The target is a PqqD family protein from a Candidatus Helarchaeota archaeon. Its binding site combines a largely hydrophobic helical surface with neighboring strands and loops that carry several charged side chains.

Target sequence: MIIEDYALKPSHLGEKVGLNAAERTIFLKNEDGNVSEVLPLVYILWRKANGVNSLEDIIEYTIQRTQKKRDFVVKIVTDVFSNLKENKLIDI

The binder is a nanobody of 124 residues, starting from this sequence: QVQLVESGGGLVQPGGSLRLSCAASGFTKDLVLVAWFRQAPGKEREGVSWLDLFFGITTYVDSVKDRFTISRHNANNTVYLQMNMLKPEDTAIYYCAAISYSNLFASTSQADYWGQGTQVTVSS

Here is the predicted structure of the unmutated complex.
Amino acid sequence: MIIEDYALKPSHLGEKVGLNAAERTIFLKNEDGNVSEVLPLVYILWRKANGVNSLEDIIEYTIQRTQKKRDFVVKIVTDVFSNLKENKLIDI
Amino acid sequence: QVQLVESGGGLVQPGGSLRLSCAASGFTKDLVLVAWFRQAPGKEREGVSWLDLFFGITTYVDSVKDRFTISRHNANNTVYLQMNMLKPEDTAIYYCAAISYSNLFASTSQADYWGQGTQVTVSS
């Protein structure tokens, strides 16, 4: 899936249900009860999807936080949100 | 493909220091995480330290916190593990592992790329 409308205001779905301390990963459970294990960078972006931040807002904050080039940030953010949607962890 | 090569292991007395290096080559621009794992004789492999290459966040297993420091030098695609105040229980083979952004929904022990390991022995 390709995300092209950056005015969209995504909302995370599901809940954090735990940590894997041995792996330094986070467990997110969707509303169907399926659990995904995600890296911290995925969790950070999932939290930023609060129904108020547009995708453009999230990209701009991420550029400022990471000091990485916009093209790379857009690639990572859109790929993360596409995977979150596939796992029913985001409404976008 | 990415290749990871560890170096810097050796024999050291308790209280000593070593610096491990993980040199990455190949298609490294898509990596989002580098981690150090270790495996002591007769034990399962365990995570030691993690470096998030995207946000720059570092974490450590509690047993090495304040003694080990993970860092990277972007110019040479090398991640280091500085190990201070070494103890006999730190004796293990240390492995470097890396995750690409295409594998964000997996545990770090299922990393895409692994080095061959470097032996660290802490003995008097």
């Amino acid at each position: 899936m390709i995300i092209e409308d950056y005015a969209l205001k995504p909302s995370h779905l599901g809940e954090k249900v735990g940590l894997n301390a041995a792996e330094r990963t986070i467990f997110l459970k969707n509303e169907d009860g399926n659990v995904s294990e995600v890296l911290p960078l995925v969790y950070i972006l999932w939290r930023k999807a609060n129904g108020v931040n547009s995708l453009e807002d999230i990209i701009e904050y991420t550029i400022q936080r990471t000091q990485k080039k916009r093209d790379f940030v857009v690639k990572i953010v859109t790929d993360v949100f596409s995977n979150l949607k596939e796992n029913k962890l985001i409404d976008i | 493909q990415v290749q990871l090569v560890e170096s810097g292991g050796g024999l050291v007395q308790p209280g000593g220091s070593l610096r491990l290096s993980c040199a990455a080559s190949g298609f490294t621009k898509d990596l989002v995480l580098v981690a150090w794992f270790r495996q002591a004789p007769g034990k399962e492999r365990e995570g030691v330290s993690w470096l998030d290459l995207f946000f720059g966040i570092t974490t450590y297993v509690d047993s090495v916190k304040d003694r080990f420091t993970i860092s990277r030098h972007n110019a040479n695609n090398t991640v280091y593990l500085q190990m201070n105040m070494l103890k006999p229980e730190d004796t293990a083979i240390y492995y470097c592992a890396a995750i690409s952004y295409s594998n964000l929904f997996a545990s770090t022990s299922q990393a895409d790329y692994w080095g061959q390991g470097t032996q660290v022995t802490v003995s008097s």

Numbering is sequential along each chain, not by an antibody scheme. All complexes here are computed models, and all outcomes are predictions rather than measurements. Each candidate is built from and compared with the parent, the best design so far.

Problem: Is phenylalanine in place of Ile57, in the binder's CDR2, expected to enhance or reduce affinity?

Solution: It is expected to enhance it. Isoleucine only grazes target Ile44, whereas phenylalanine packs against it, probably because the larger ring better reaches this hydrophobic helix residue. This candidate becomes the parent.

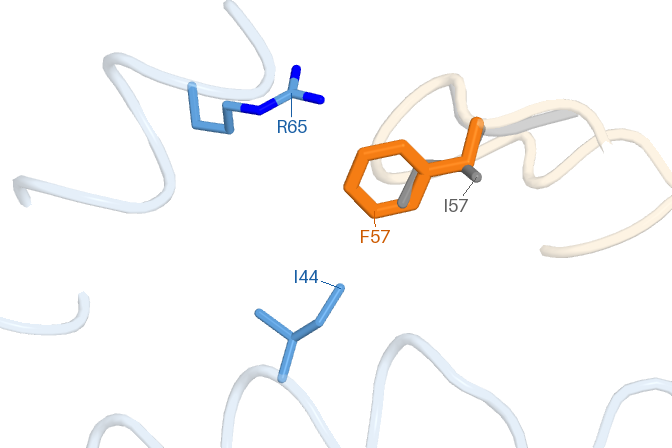
Phenylalanine (new side chain, orange) in place of Ile57 (old, gray), with target Ile44 and Arg65 (blue). Only one of the repeated predictions is pictured each time, with dashes for its possible hydrogen bonds; some don't hold up in repeat predictions, and the text doesn't count them.

Problem: Are tyrosines in place of Phe54 in CDR2 and Phe105 in CDR3 a gain or a loss for binding?

Solution: A large predicted loss. Tyr54 keeps the old contacts and adds target Leu41, while Tyr105 hydrogen-bonds to target Asn83 but leaves Ser36 and Leu84. Backbone hydrogen bonds from binder Leu53 to target Lys68 and binder Leu104 to target Leu39 disappear. This pair alone cannot show which mutation is responsible.

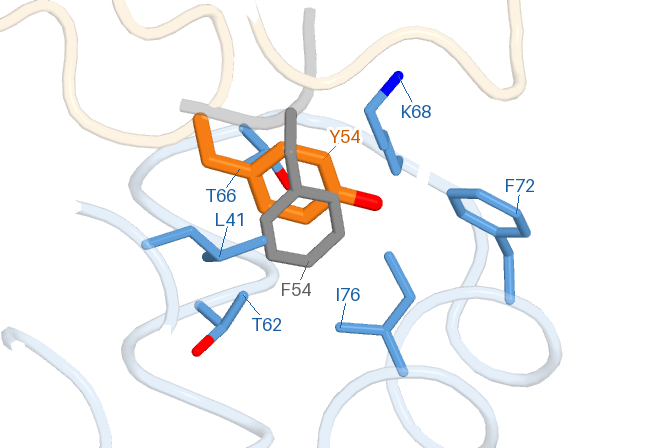
Tyrosine in place of Phe54, with target Leu41, Lys68, Phe72 and Ile76.

Problem: What does glutamate in place of Ala106, in CDR3, do to target engagement?

Solution: Much weaker engagement is predicted. Alanine lightly touches target Thr25, Glu37 and Leu39. The mutant cannot be placed reliably on the target, so repulsion from Glu37 is only a plausible guess.

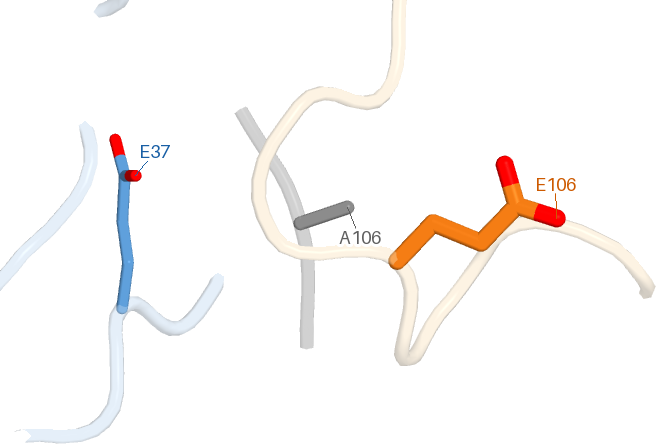
Glutamate in place of Ala106, with target Glu37.

Problem: Is tyrosine in place of Phe54, by itself, expected to enhance or reduce affinity?

Solution: It is expected to reduce it sharply. The ring gains target Leu41 but loses Thr62 and Phe72, and binder Leu53 loses its bond to target Lys68. The added hydroxyl probably fits poorly in this largely nonpolar pocket.

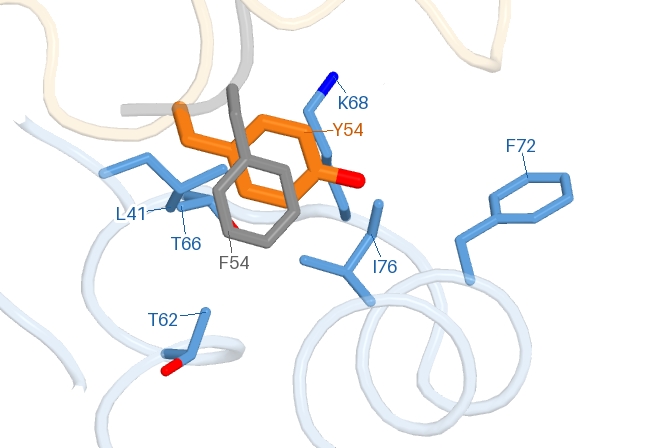
Tyrosine in place of Phe54, with target Leu41, Thr62, Lys68 and Phe72.

Problem: Would you call glycine in place of Ala106 a gain or a loss for binding?

Solution: Seemingly neither; the prediction is a wash. Glycine trades alanine's light contacts for a backbone hydrogen bond with target Glu37, a benefit that extra loop flexibility may cancel. The parent keeps alanine.

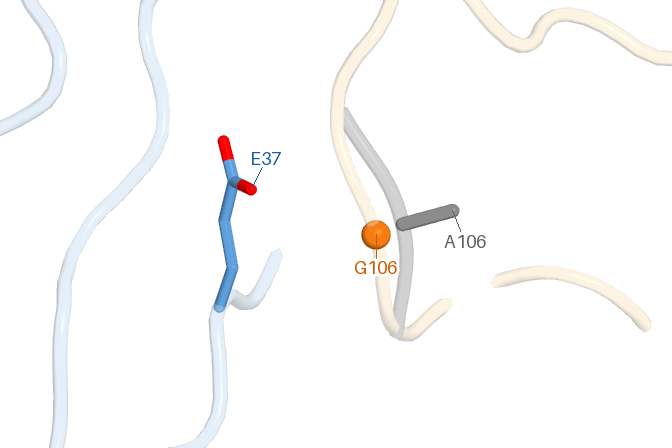
Glycine in place of Ala106, with target Glu37.

Problem: How does engagement respond to methionine in place of Leu104 and arginine in place of Ser107, both in CDR3?

Solution: Stronger engagement is predicted. Met104 keeps leucine's backbone bond to target Leu39 and its packing against Leu41 and Val42, and adds packing against Leu39 and Val80. Arg107 still rests on target Glu23 and gains a salt bridge to Glu37. Fuller hydrophobic packing, charge pairing or both may account for the gain. Both mutations join the parent.

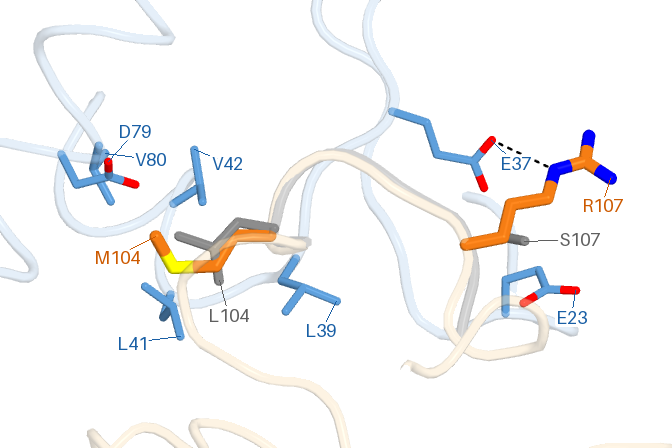
Methionine in place of Leu104 and arginine in place of Ser107, with target Glu23, Glu37, Leu39 and Val80.

Problem: Is lysine in place of Ala106 expected to enhance or reduce affinity?

Solution: It is expected to do neither. Like alanine, lysine only brushes target Thr25, Glu37 and Leu39, forming no salt bridge despite the nearby acid. The parent stands.

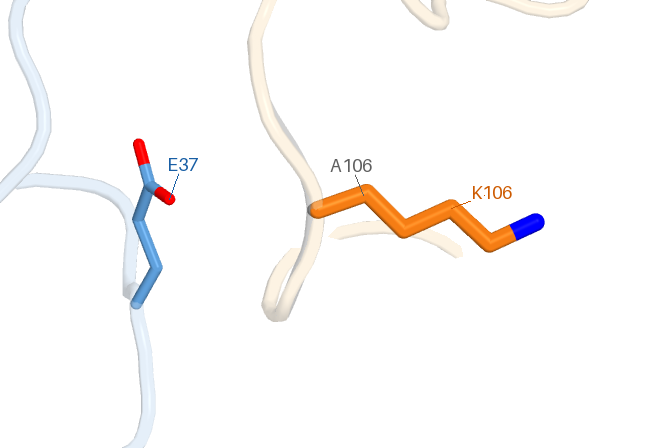
Lysine in place of Ala106, with target Glu37.

Problem: Is methionine in place of Val32 in CDR1, with serine in place of Phe105, a gain or a loss for binding?

Solution: A large loss, as modelled. Met32 keeps target Leu41 and adds Ile76, but Ser105 gives up the ring's packing against target Val38, Val42, Asn83 and Leu84, merely skimming Glu37. Uncovering that patch is the likelier cause, though neither mutation is tested alone.

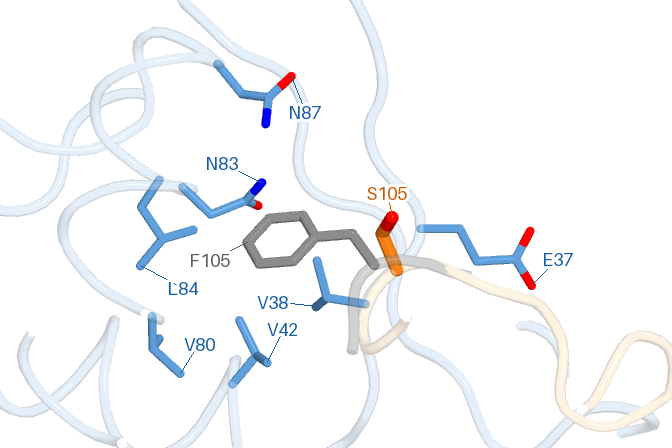
Serine in place of Phe105, with target Glu37, Val38, Val42, Asn83 and Leu84.

Problem: What do aspartate in place of Trp50 and glutamate in place of Asp52, both in CDR2, do to engagement?

Solution: Much weaker engagement is predicted. Asp50 forms a salt bridge with target Arg24 but loses tryptophan's packing against Glu23, while Glu52 turns a light touch on target Leu41 into packing. Binder Leu53 and Tyr60 lose their backbone bonds to target Lys68 and Arg24, respectively. The new contacts apparently cannot repay these losses.

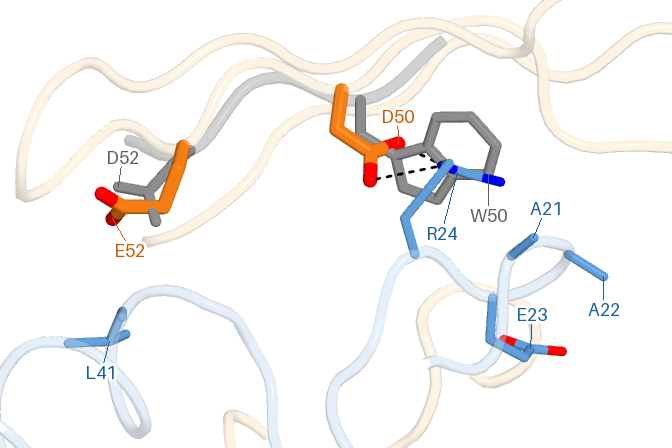
Aspartate in place of Trp50 and glutamate in place of Asp52, with target Glu23, Arg24 and Leu41.

Problem: Is histidine in place of Arg107 expected to enhance or reduce affinity?

Solution: It is expected to reduce it. Histidine still lies against target Glu23 and Glu37, but the salt bridge to Glu37 becomes a hydrogen bond. A shorter, mostly neutral side chain probably suits this acidic spot less well.

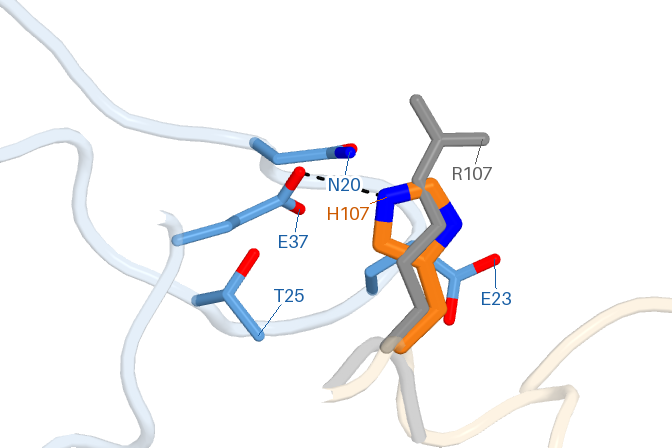
Histidine in place of Arg107, with target Glu23 and Glu37.

Problem: Is serine in place of Asp30 in CDR1, with leucine in place of Asp52, a gain or a loss for binding?

Solution: A large predicted loss. Ser30 forfeits the salt bridge to target Lys75 and finds no lasting contact. Leu52, like aspartate, only grazes target Leu41, now along with Pro40 and Ile44. The missing bridge or a disturbed CDR2, where Trp50, Leu53 and Phe55 each lose contact, could be responsible.

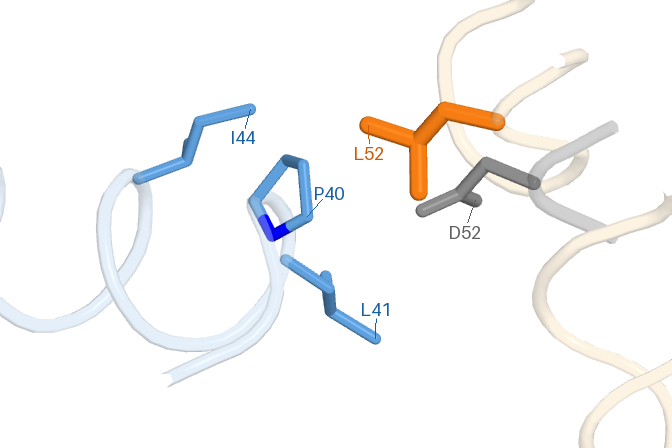
Leucine in place of Asp52, with target Pro40, Leu41 and Ile44.

Problem: How does engagement respond to glutamate in place of Thr59 in CDR2, with tyrosine in place of Phe105?

Solution: Weaker engagement is predicted. Glu59 packs against target Arg24, which threonine hardly reaches. Tyr105 hydrogen-bonds to target Asp79 but leaves Val38, Val42 and Leu84, a loss of hydrophobic contact that may outweigh the gains.

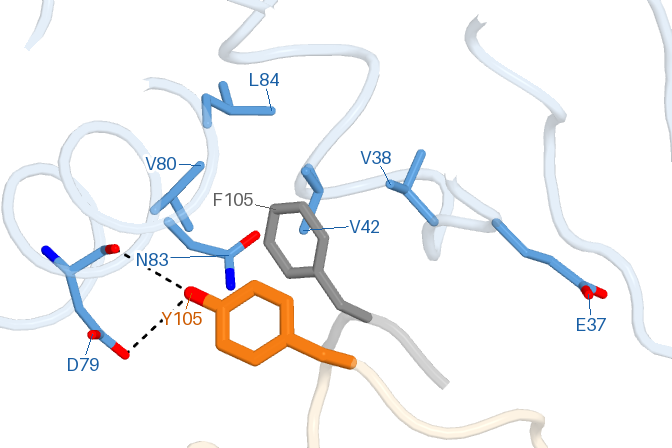
Tyrosine in place of Phe105, with target Val38, Val42, Asp79 and Leu84.

Problem: Are serines in place of Trp50 and Asp52 expected to enhance or reduce affinity?

Solution: They are expected to reduce it greatly. Ser50 keeps target Arg24 but loses Glu23, and Ser52 brushes target Pro40 instead of Leu41. Contacts shift elsewhere too, and binder Asp30 loses its bridge to target Lys75. The original pair may help set how the nanobody sits.

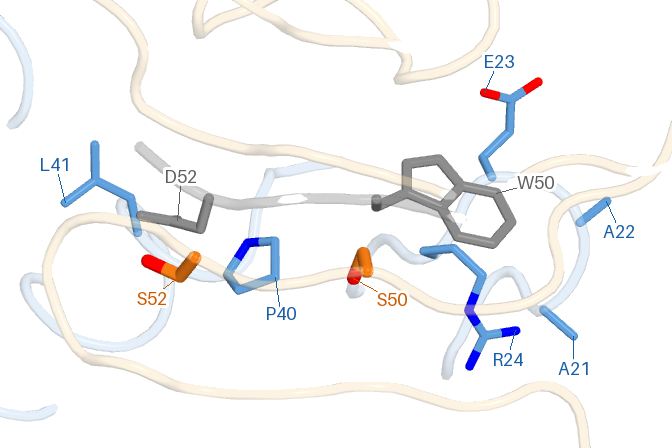
Serines in place of Trp50 and Asp52, with target Glu23, Arg24, Pro40 and Leu41.

Problem: Is asparagine in place of Phe55 in CDR2, with tyrosine in place of Thr108 in CDR3, a gain or a loss for binding?

Solution: A large computed loss. In the parent, Phe55 covers target Leu41, Ile44, Leu45, Thr62 and Thr66, and Thr108 hydrogen-bonds to the backbone and side chain of target Glu23. The mutant yields no trustworthy complex, so its contacts are unknown; polarity at 55 or bulk at 108 could be at fault.

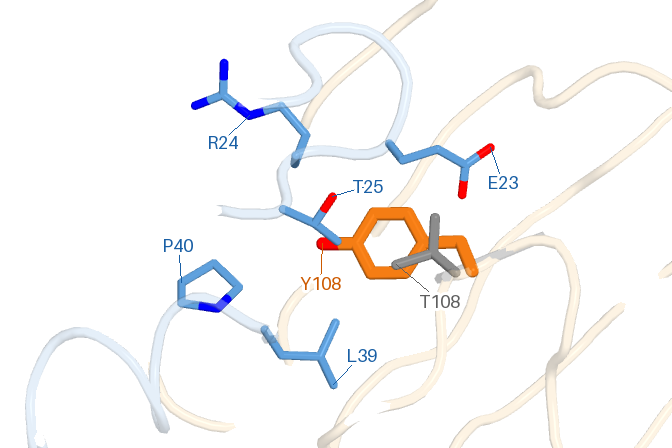
Tyrosine in place of Thr108, with target Glu23, Arg24 and Thr25.

Problem: What do asparagine in place of Asp30 and glutamate in place of Trp50 do to engagement?

Solution: Much weaker engagement is predicted. The mutations remove the charge that pairs with target Lys75 and the ring that lies on target Glu23 and Arg24. Either could matter, but the modelled arrangement is too uncertain to show new contacts.

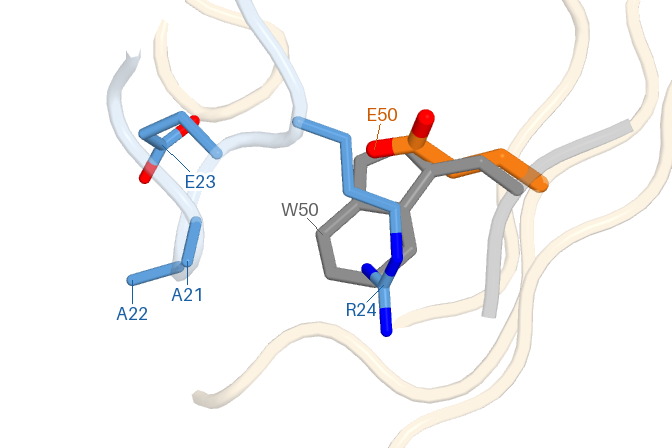
Glutamate in place of Trp50, with target Glu23 and Arg24.

Problem: Is tyrosine in place of Leu53, in CDR2, expected to enhance or reduce affinity?

Solution: It is expected to reduce it. Both residues make the same backbone hydrogen bond to target Lys68, so the contacts do not explain the result.

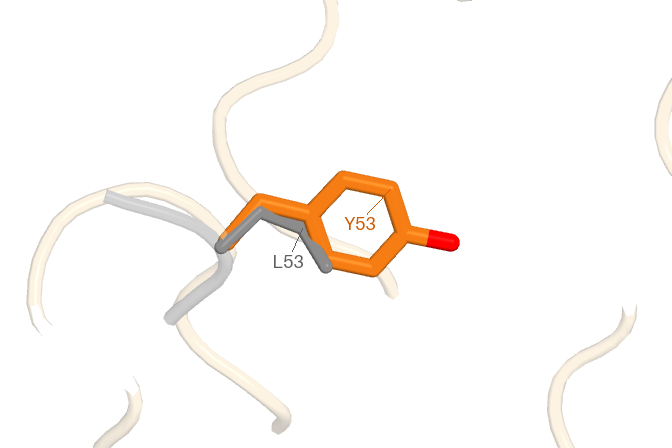
Tyrosine in place of Leu53, with no target residue near enough to draw.

Problem: Is tyrosine in place of Phe105, by itself, a gain or a loss for binding?

Solution: A predicted loss. Tyrosine keeps target Asn83 and hydrogen-bonds to Asp79, but abandons Val38, Val42 and Leu84, and binder Met104 loses its backbone bond to target Leu39. The hydroxyl seems to draw the ring off its hydrophobic patch toward a polar partner.

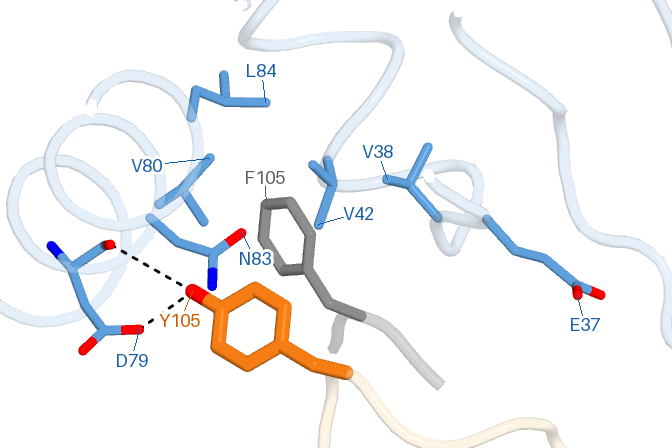
Tyrosine in place of Phe105, with target Val38, Val42, Asp79, Asn83 and Leu84.

The best design carries phenylalanine in place of Ile57, methionine in place of Leu104 and arginine in place of Ser107, and is predicted to bind far better than the start, with a confidently modelled interface.

Final sequence: QVQLVESGGGLVQPGGSLRLSCAASGFTKDLVLVAWFRQAPGKEREGVSWLDLFFGFTTYVDSVKDRFTISRHNANNTVYLQMNMLKPEDTAIYYCAAISYSNMFARTSQADYWGQGTQVTVSS

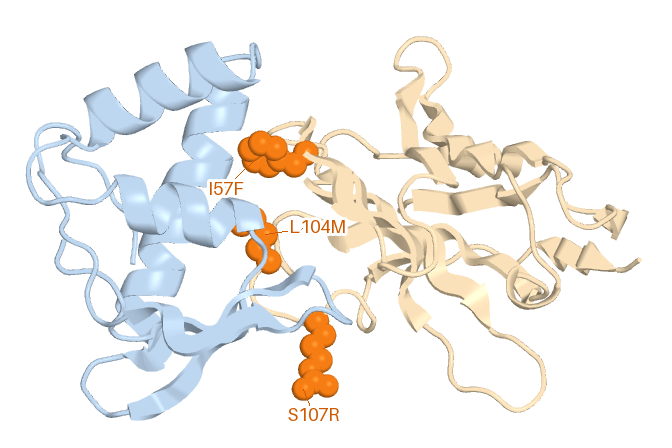
The final complex, with the target pale blue, the binder pale orange and the side chains that differ from the start as orange spheres.

The predictions favor a binder that covers the target's helical surface with hydrophobic side chains: phenylalanine at 54 against target Phe72 and Ile76, at 55 and 57 around target Ile44, and at 105 against target Val38, Val42 and Leu84. Methionine at 104 is favored together with arginine at 107, which pairs with target Glu37. The best design also keeps binder Asp30 opposite target Lys75, binder Trp50 across target Glu23 and Arg24, and the small hydrogen-bonding Thr108 and Ser109 of CDR3 at target Glu23. Evidence for binder positions 30, 50, 52, 55, 104 and 108 comes only from paired mutations, and 109 is untested.

The predictions disfavor tyrosine at binder positions 53, 54 and 105, glutamate at 106 (where alanine, glycine and lysine fare alike), and every tested pair that replaces Trp50 or Asp52. On this target, they favor keeping aromatic packing and backbone hydrogen bonds over trading them for a new polar contact.